# Fitting a nanobody to a bacterial DUF192 protein

How does a binder grip a surface that mixes greasy side chains with charged ones? This site on a bacterial DUF192 domain-containing protein sets aromatic and aliphatic residues beside arginines, across strands and loops. A nanobody must cover it without crowding it or stranding polar groups away from water.

Target sequence: MRMARAVHLKTGEVFADQVGVATTFYQRTRGLLGRSAVKNGEGLYIPRCKSIHTFFMRFPIDILFLDKDHGVTRMIPCLVPFRIAVGPWPTCSVLELQCGTLGEGRFDMGDTISFLP

Starting nanobody: QVQLVESGGGSVQAGGSLRLSCAASGKTFSIFAYGWFRQAPGKEREGVAALIVSSGSTYYADSVKGRFTVSLDNAKNTVYLQMNSLKPEDTALYYCAAVDLETVLTKPQAEFKYWGQGTQVTVSA

This is the structural model for those sequences.
């Protein structure tokens, strides 16, 4: 699986340095399912994705919904198991992160996320 | 706007099979996902299976994988839970649940909204 570093463009902060890029149908469909935890700095970027669910997950996750320019369209801190979340138009990708990564006031709507190798 | 009615519960010996049905009525075109849940006496309600209508994708609790199958008949607006190799631990009141697209699009963390009254499944040793 290809890995990337997620950067909060406005501040220059690398807020997740082990982000998997889910490009296959299997990777995109499975997401973080079957994992026992997401470690600090880990995440999953899912391109061409407007919705996610946490059915049968065992831990909460933080969610950033992103538009085509990787601008934040919605933030969901600590999405608990057995929930469904959908990004508003014009969402076209999702970044899943360790619960707590978004923090209070750490990101604003419309902030741009950059992905570096 | 959606009503769910479960049927097909009953008593069966361990190792047996049952098929539960959940008939949906009302604004069924708007349903995004169905779920099956169960609650045994003295325990919290737990998820058993889920189905996403648009993709047909299915998901299962570890305790039922390989034994239970959820499916949907779109023509009848009926979701099924085929339960094979039943164990006494499967004894519970089984609920059908659904969530509609409007809820999914408008709530930050959508959860199942519509619930049936349940059907009892009893598995004797």
């Amino acid at each position: 699986m290809r890995m990337a570093r997620a950067v909060h463009l406005k501040t220059g902060e690398v807020f997740a340095d082990q982000v998997g890029v889910a490009t296959t149908f299997y990777q995109r469909t499975r997401g973080l399912l079957g994992r026992s935890a997401v470690k600090n700095g880990e995440g999953l970027y899912i391109p061409r994705c407007k919705s996610i669910h946490t059915f049968f997950m065992r831990f909460p996750i933080d969610i950033l919904f992103l538009d085509k320019d990787h601008g934040v369209t919605r933030m969901i801190p600590c999405l608990v198991p057995f929930r469904i979340a959908v990004g508003p138009w014009p969402t076209c990708s999702v970044l899943e992160l360790q619960c707590g990564t978004l923090g209070e006031g750490r990101f604003d709507m419309g902030d741009t996320i950059s992905f570096l190798p | 706007q959606v009503q769910l009615v479960e049927s097909g519960g009953g008593s069966v010996q361990a190792g047996g099979s049952l098929r539960l049905s959940c008939a949906a009525s009302g604004k069924t075109f708007s349903i995004f996902a169905y779920g099956w849940f169960r609650q045994a006496p003295g325990k919290e309600r737990e998820g058993v299976a889920a189905l996403i209508v648009s993709s047909g994708s299915t998901y299962y609790a570890d305790s039922v994988k390989g034994r239970f199958t959820v499916s949907l008949d779109n023509a009848k607006n009926t979701v099924y839970l085929q339960m094979n190799s039943l164990k006494p631990e499967d004894t519970a009141l089984y609920y059908c649940a659904a969530v509609d697209l409007e809820t999914v699009l408008t709530k930050p963390q959508a959860e199942f909204k519509y619930w049936g009254q349940g059907t009892q499944v009893t598995v004797s040793a």

All structures and binding effects here are computed, not measured. Numbering runs sequentially along each chain, without an antibody scheme. Each variant is made from, and compared with, the baseline, meaning the best design so far. The starting nanobody has no reliably predicted position on the target.

## E111->T

The binder's E111, in CDR3, has no known contacts yet. Is E111->T a predicted upgrade?

No, more of a sidegrade. The model still cannot place the nanobody, so removing this charge is not enough alone. The baseline stays.

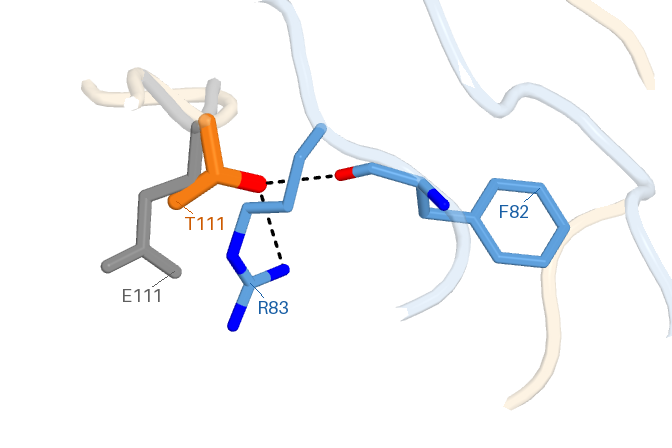
E111->T near target F82 and R83, with the old side chain gray, the new one orange and target residues blue. Each close-up shows one of several predicted models, with close polar atoms joined by dashes; some don't hold up in repeat predictions, and the text doesn't count them.

## A50->V/Y59->L/P108->N/A110->L

The binder's A50 and Y59 lie in CDR2, and P108 and A110 in CDR3, all without established partners. True or false: replacing them together weakens predicted binding.

True, it becomes weaker, and the variant is dropped. With no dependable complex to inspect, no single replacement can be blamed.

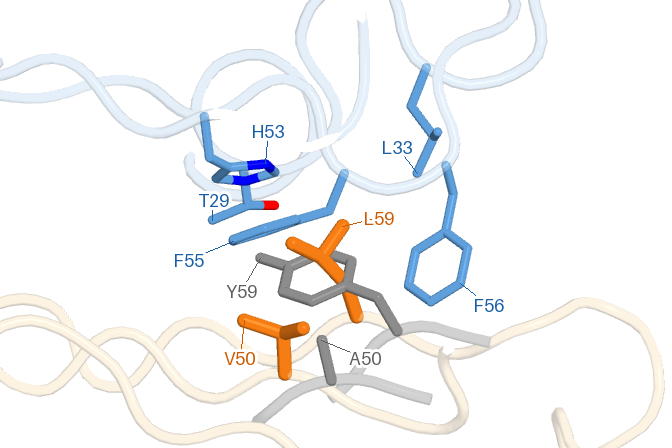
Y59->L and A50->V near target T29, L33, H53, F55 and F56.

## Y59->F/Q109->W/E111->T/K113->A

This variant alters the binder's Y59 in CDR2 and three CDR3 residues, again with no known contacts. What's the effect on predicted binding?

Positive. A credible complex appears, and this becomes the baseline. The binder's F59 rests against target L33, H53, F55 and F56, and its W109 against target L79 and R83. Its T111 lies against target R83, hydrogen-bonding to that residue and to the backbone of F82. The binder's A113 makes no lasting contact. Added nonpolar surface plausibly helps, but the credit belongs to the set.

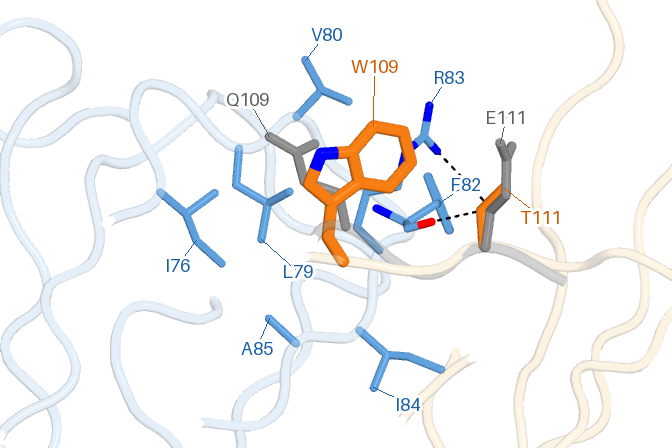
Q109->W and E111->T with target I76, L79, V80 and F82 through A85.

## V99->I

The binder's V99, in CDR3, only grazes target I84. In the model, does V99->I tighten or loosen the complex?

It tightens it greatly and becomes the baseline. Isoleucine meets both F55 and I84 of the target, its extra carbon probably filling a hydrophobic gap. Elsewhere, binder F112 gains contact with target F82, while binder L105 leaves target V86.

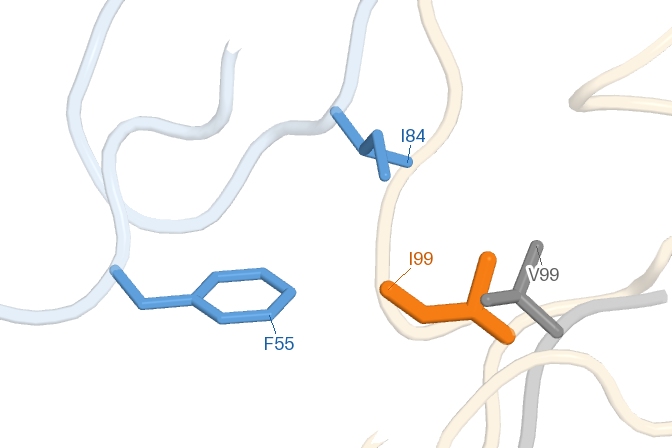
V99->I with target F55 and I84.

## I52->S

The binder's I52, in CDR2, leans on target F55. What's the verdict on I52->S?

Unfavourable, with weaker predicted binding. Serine keeps no steady contact and is probably too short and polar to cover the ring. I52 stays.

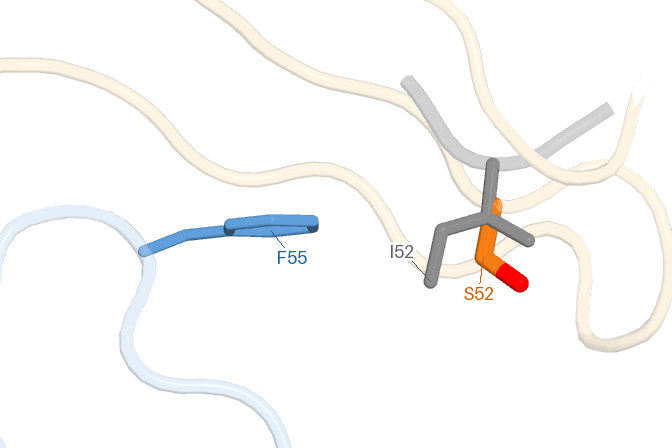
I52->S beside target F55.

## A110->P

The binder's A110, in CDR3, forms a backbone-to-backbone hydrogen bond with target I84. Is A110->P a predicted upgrade?

No, a steep downgrade, and the model no longer settles on a complex. Proline lacks an amide hydrogen and restricts backbone shape, either of which could disrupt that pairing. A110 stays.

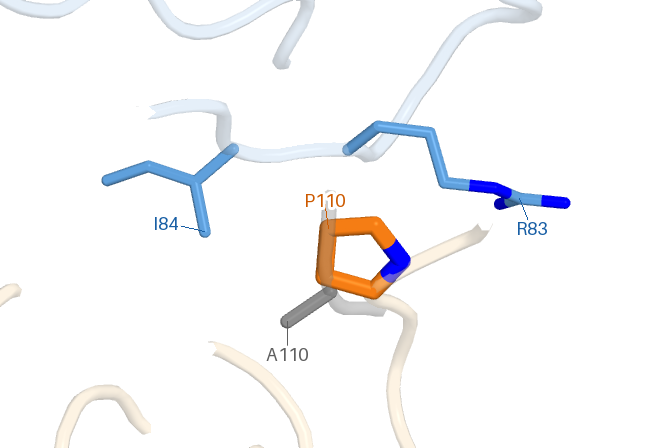
A110->P laid onto the earlier design's pose, with target R83 and I84.

## T111->E

The binder's T111 lies against target R83 and hydrogen-bonds to it and to the F82 backbone. True or false: T111->E weakens predicted binding.

False; it barely shifts. Glutamate still rests on target R83 and trades the hydrogen bonds for a salt bridge with it. The exchange appears roughly even, and T111 is kept.

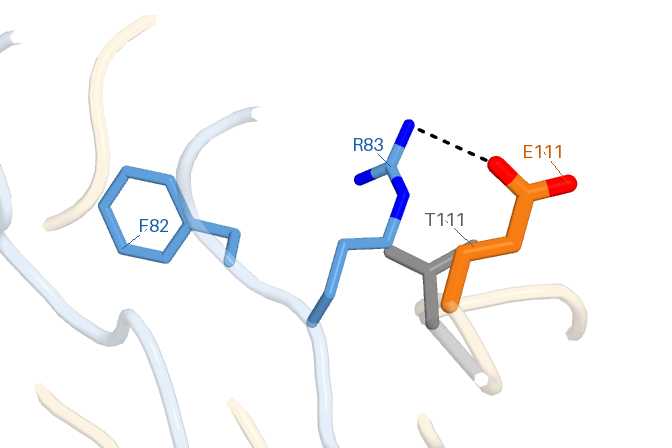
T111->E with target F82 and R83.

## A110->G

The binder's A110 pairs through its backbone with target I84. What's the effect of A110->G on predicted binding?

Negative, and strongly so. Glycine keeps that bond, but binder T111 loses its hydrogen bond to the target's F82 backbone. Glycine's flexibility may make this stretch costlier to hold in shape. Alanine remains.

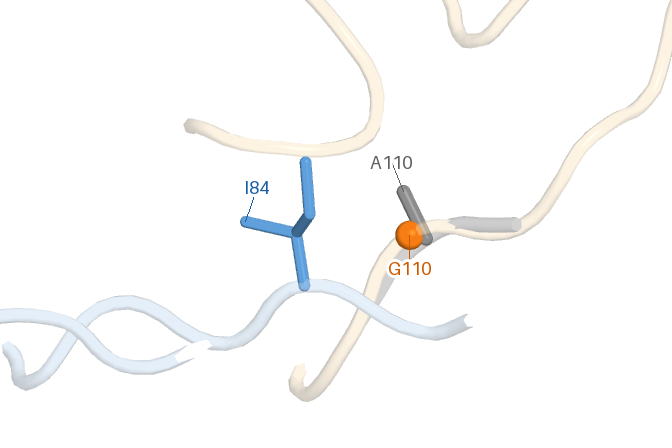
A110->G opposite target I84.

## A50->R

The binder's A50, in CDR2, touches target F55. In the model, does A50->R tighten or loosen the complex?

It loosens it severely, leaving no trustworthy placement. A long, charged side chain probably cannot fit this nonpolar spot. The baseline stands.

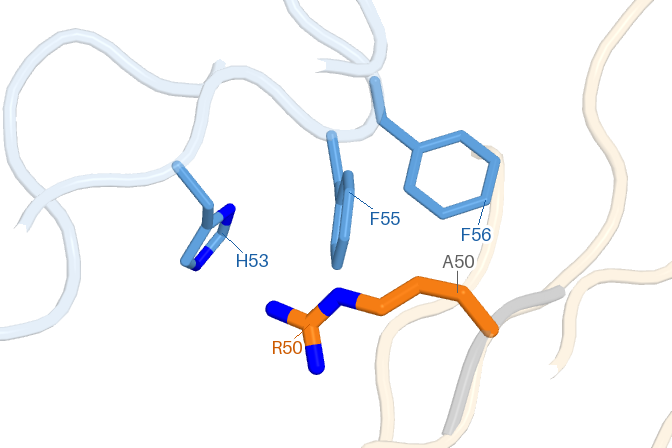
A50->R laid onto the earlier design's pose, with target H53, F55 and F56.

## W109->M

In the baseline, binder W109 in CDR3 covers target L79, R83 and A85. What's the verdict on W109->M?

Very unfavourable: predicted binding falls sharply and the complex becomes uncertain. Methionine is hydrophobic too, but its flexible chain may be a poor substitute for a broad, rigid ring. W109 stays.

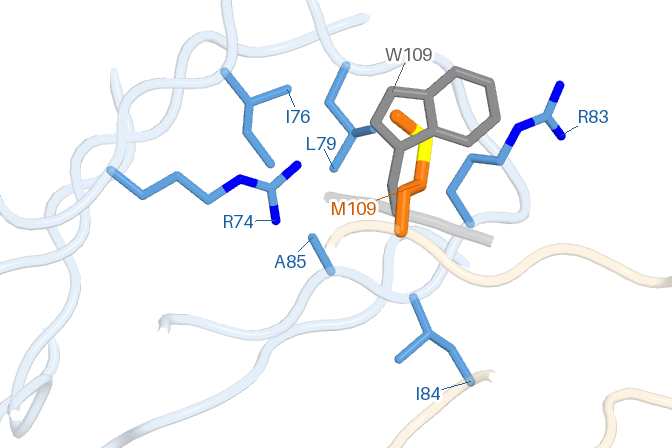
W109->M with target R74, I76, L79, R83, I84 and A85.

## A50->V

The binder's A50 reaches only target F55. Is A50->V a predicted upgrade?

Yes, a large one, and it becomes the baseline. Valine touches both F55 and F56 of the target, likely filling space that alanine leaves empty. The same replacement appears in the earlier four-part variant that fares worse, so a group's result need not describe each member.

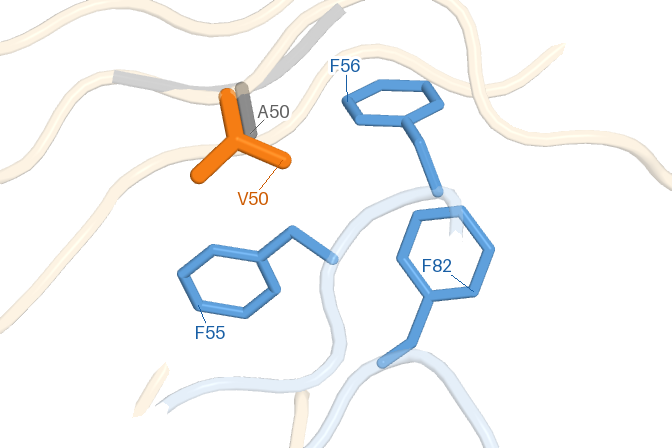
A50->V with target F55, F56 and F82.

## W109->D

The binder's W109 spans target L79, R83 and A85. True or false: W109->D weakens predicted binding.

True, it becomes weaker. Aspartate still touches target L79 and A85 and forms a salt bridge with R83, but binder T111 loses its hydrogen bond to that arginine. The charge pair seems to repay only part of what the ring provides. W109 is retained.

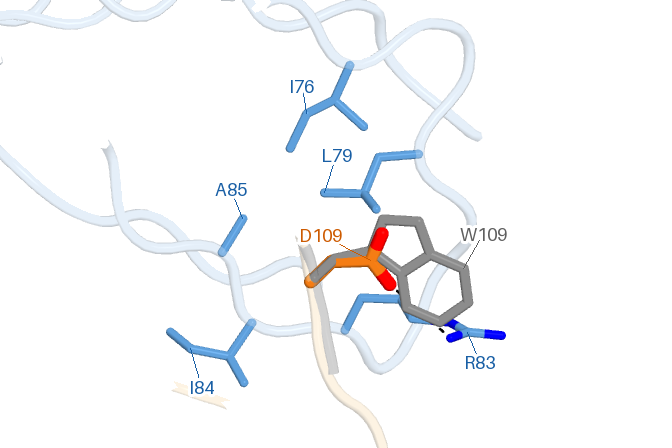
W109->D with target I76, L79, R83, I84 and A85.

## F32->Y/V50->A/P108->E/A110->V

The binder's F32, in CDR1, touches target I84, and its V50 meets target F55 and F56. Its P108 brushes target R74, I76, A85 and V86, while its A110 pairs with the target's I84 backbone. What's the combined effect on predicted binding?

Negative, by a wide margin, so the variant is dropped. Binder Y32 and V110 preserve their predecessors' contacts, E108 rests on target R74, and A50 loses target F56. Binder V104 also leaves target I84, and binder F112 leaves target F82. Undoing the helpful valine at 50 probably contributes, but the four effects cannot be separated.

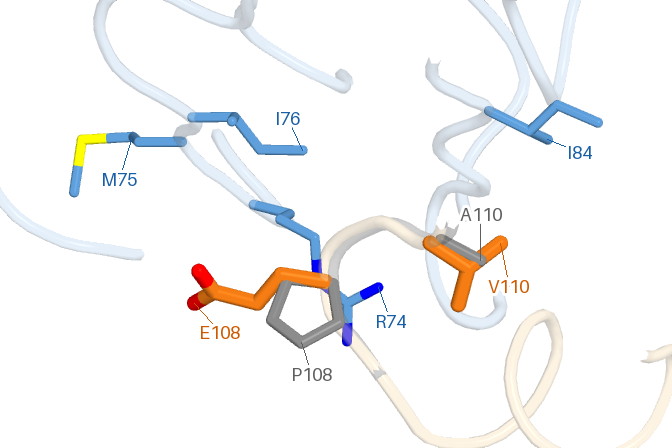
P108->E and A110->V with target R74, M75, I76 and I84.

## F32->S

The binder's F32 sits against target I84. In the model, does F32->S tighten or loosen the complex?

Neither; the modelled binding is about the same, although serine makes no steady contact. The ring may be dispensable because other binder residues also cover target I84. F32 stays.

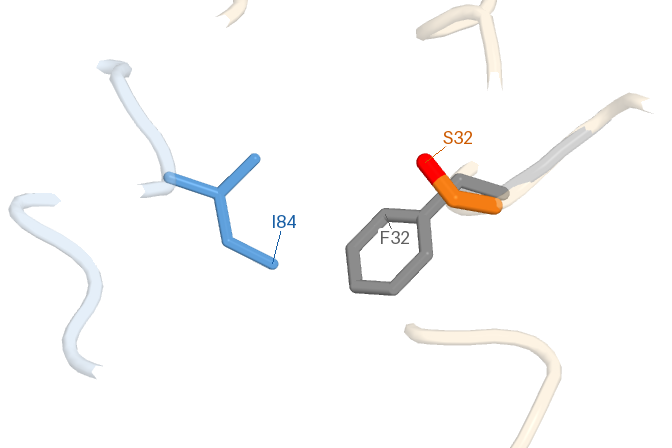
F32->S near target I84.

## W109->H

The binder's W109 lies across target L79, R83 and A85. What's the verdict on W109->H?

Unfavourable, with weaker predicted binding. Histidine touches target I76, L79 and A85 but misses R83, suggesting that its smaller ring cannot cover the same patch. Tryptophan is kept. The contacts do not settle why histidine and aspartate cost less than methionine.

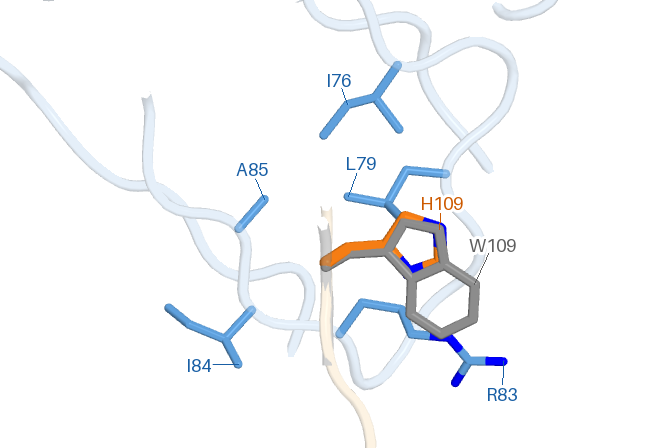
W109->H with target I76, L79, R83, I84 and A85.

## V50->W

The binder's V50 nestles against target F55 and F56. Is V50->W a predicted upgrade?

No, a major downgrade, with no reliable complex. Together with the arginine result, this suggests room for a small branched side chain but not a bulky one. V50 stays.

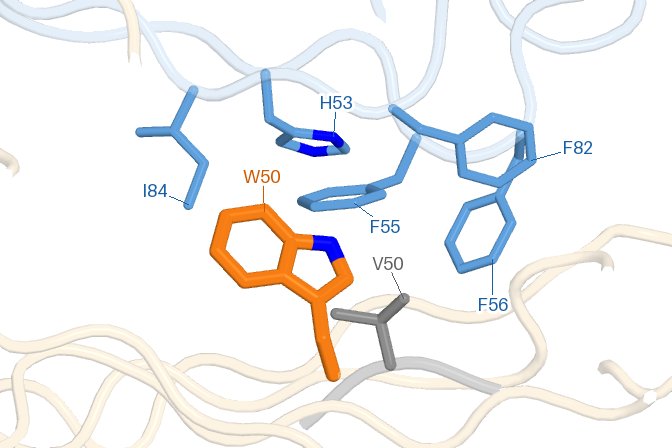
V50->W with target H53, F55, F56, F82 and I84.

## The resulting design

The best design carries A50->V/Y59->F/V99->I/Q109->W/E111->T/K113->A. Its predicted binding is far better than the start's, and its interface is modelled with confidence.

Final sequence: QVQLVESGGGSVQAGGSLRLSCAASGKTFSIFAYGWFRQAPGKEREGVAVLIVSSGSTFYADSVKGRFTVSLDNAKNTVYLQMNSLKPEDTALYYCAAIDLETVLTKPWATFAYWGQGTQVTVSA

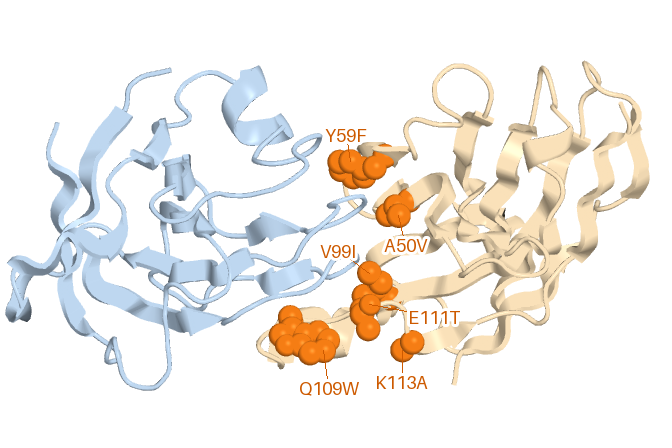
The whole final complex, with the target pale blue, the binder pale orange and side chains that differ from the start as orange spheres.

## What this target wants

The predictions favour close nonpolar cover for the target's F55, F56 and I84. On the binder, that means valine at 50 and isoleucine at 52 and 99. Binder F59, F112, V104 and framework F37 and A61 extend the cover around these residues and target F82, though none is tested alone.

Along the target's F82 to A85 stretch, the predictions favour tryptophan at binder 109, lying over target L79, R83 and A85, and alanine at 110, pairing backbones with target I84. Binder 111 accepts either threonine or glutamate as a partner for target R83, and binder 32 tolerates losing its ring.

The modelled results argue against arginine or tryptophan at binder 50, serine at 52, methionine, aspartate or histidine at 109, and proline or glycine at 110. Neither salt bridge to target R83 improves predicted binding, whereas one or two well-placed extra carbons improve it greatly.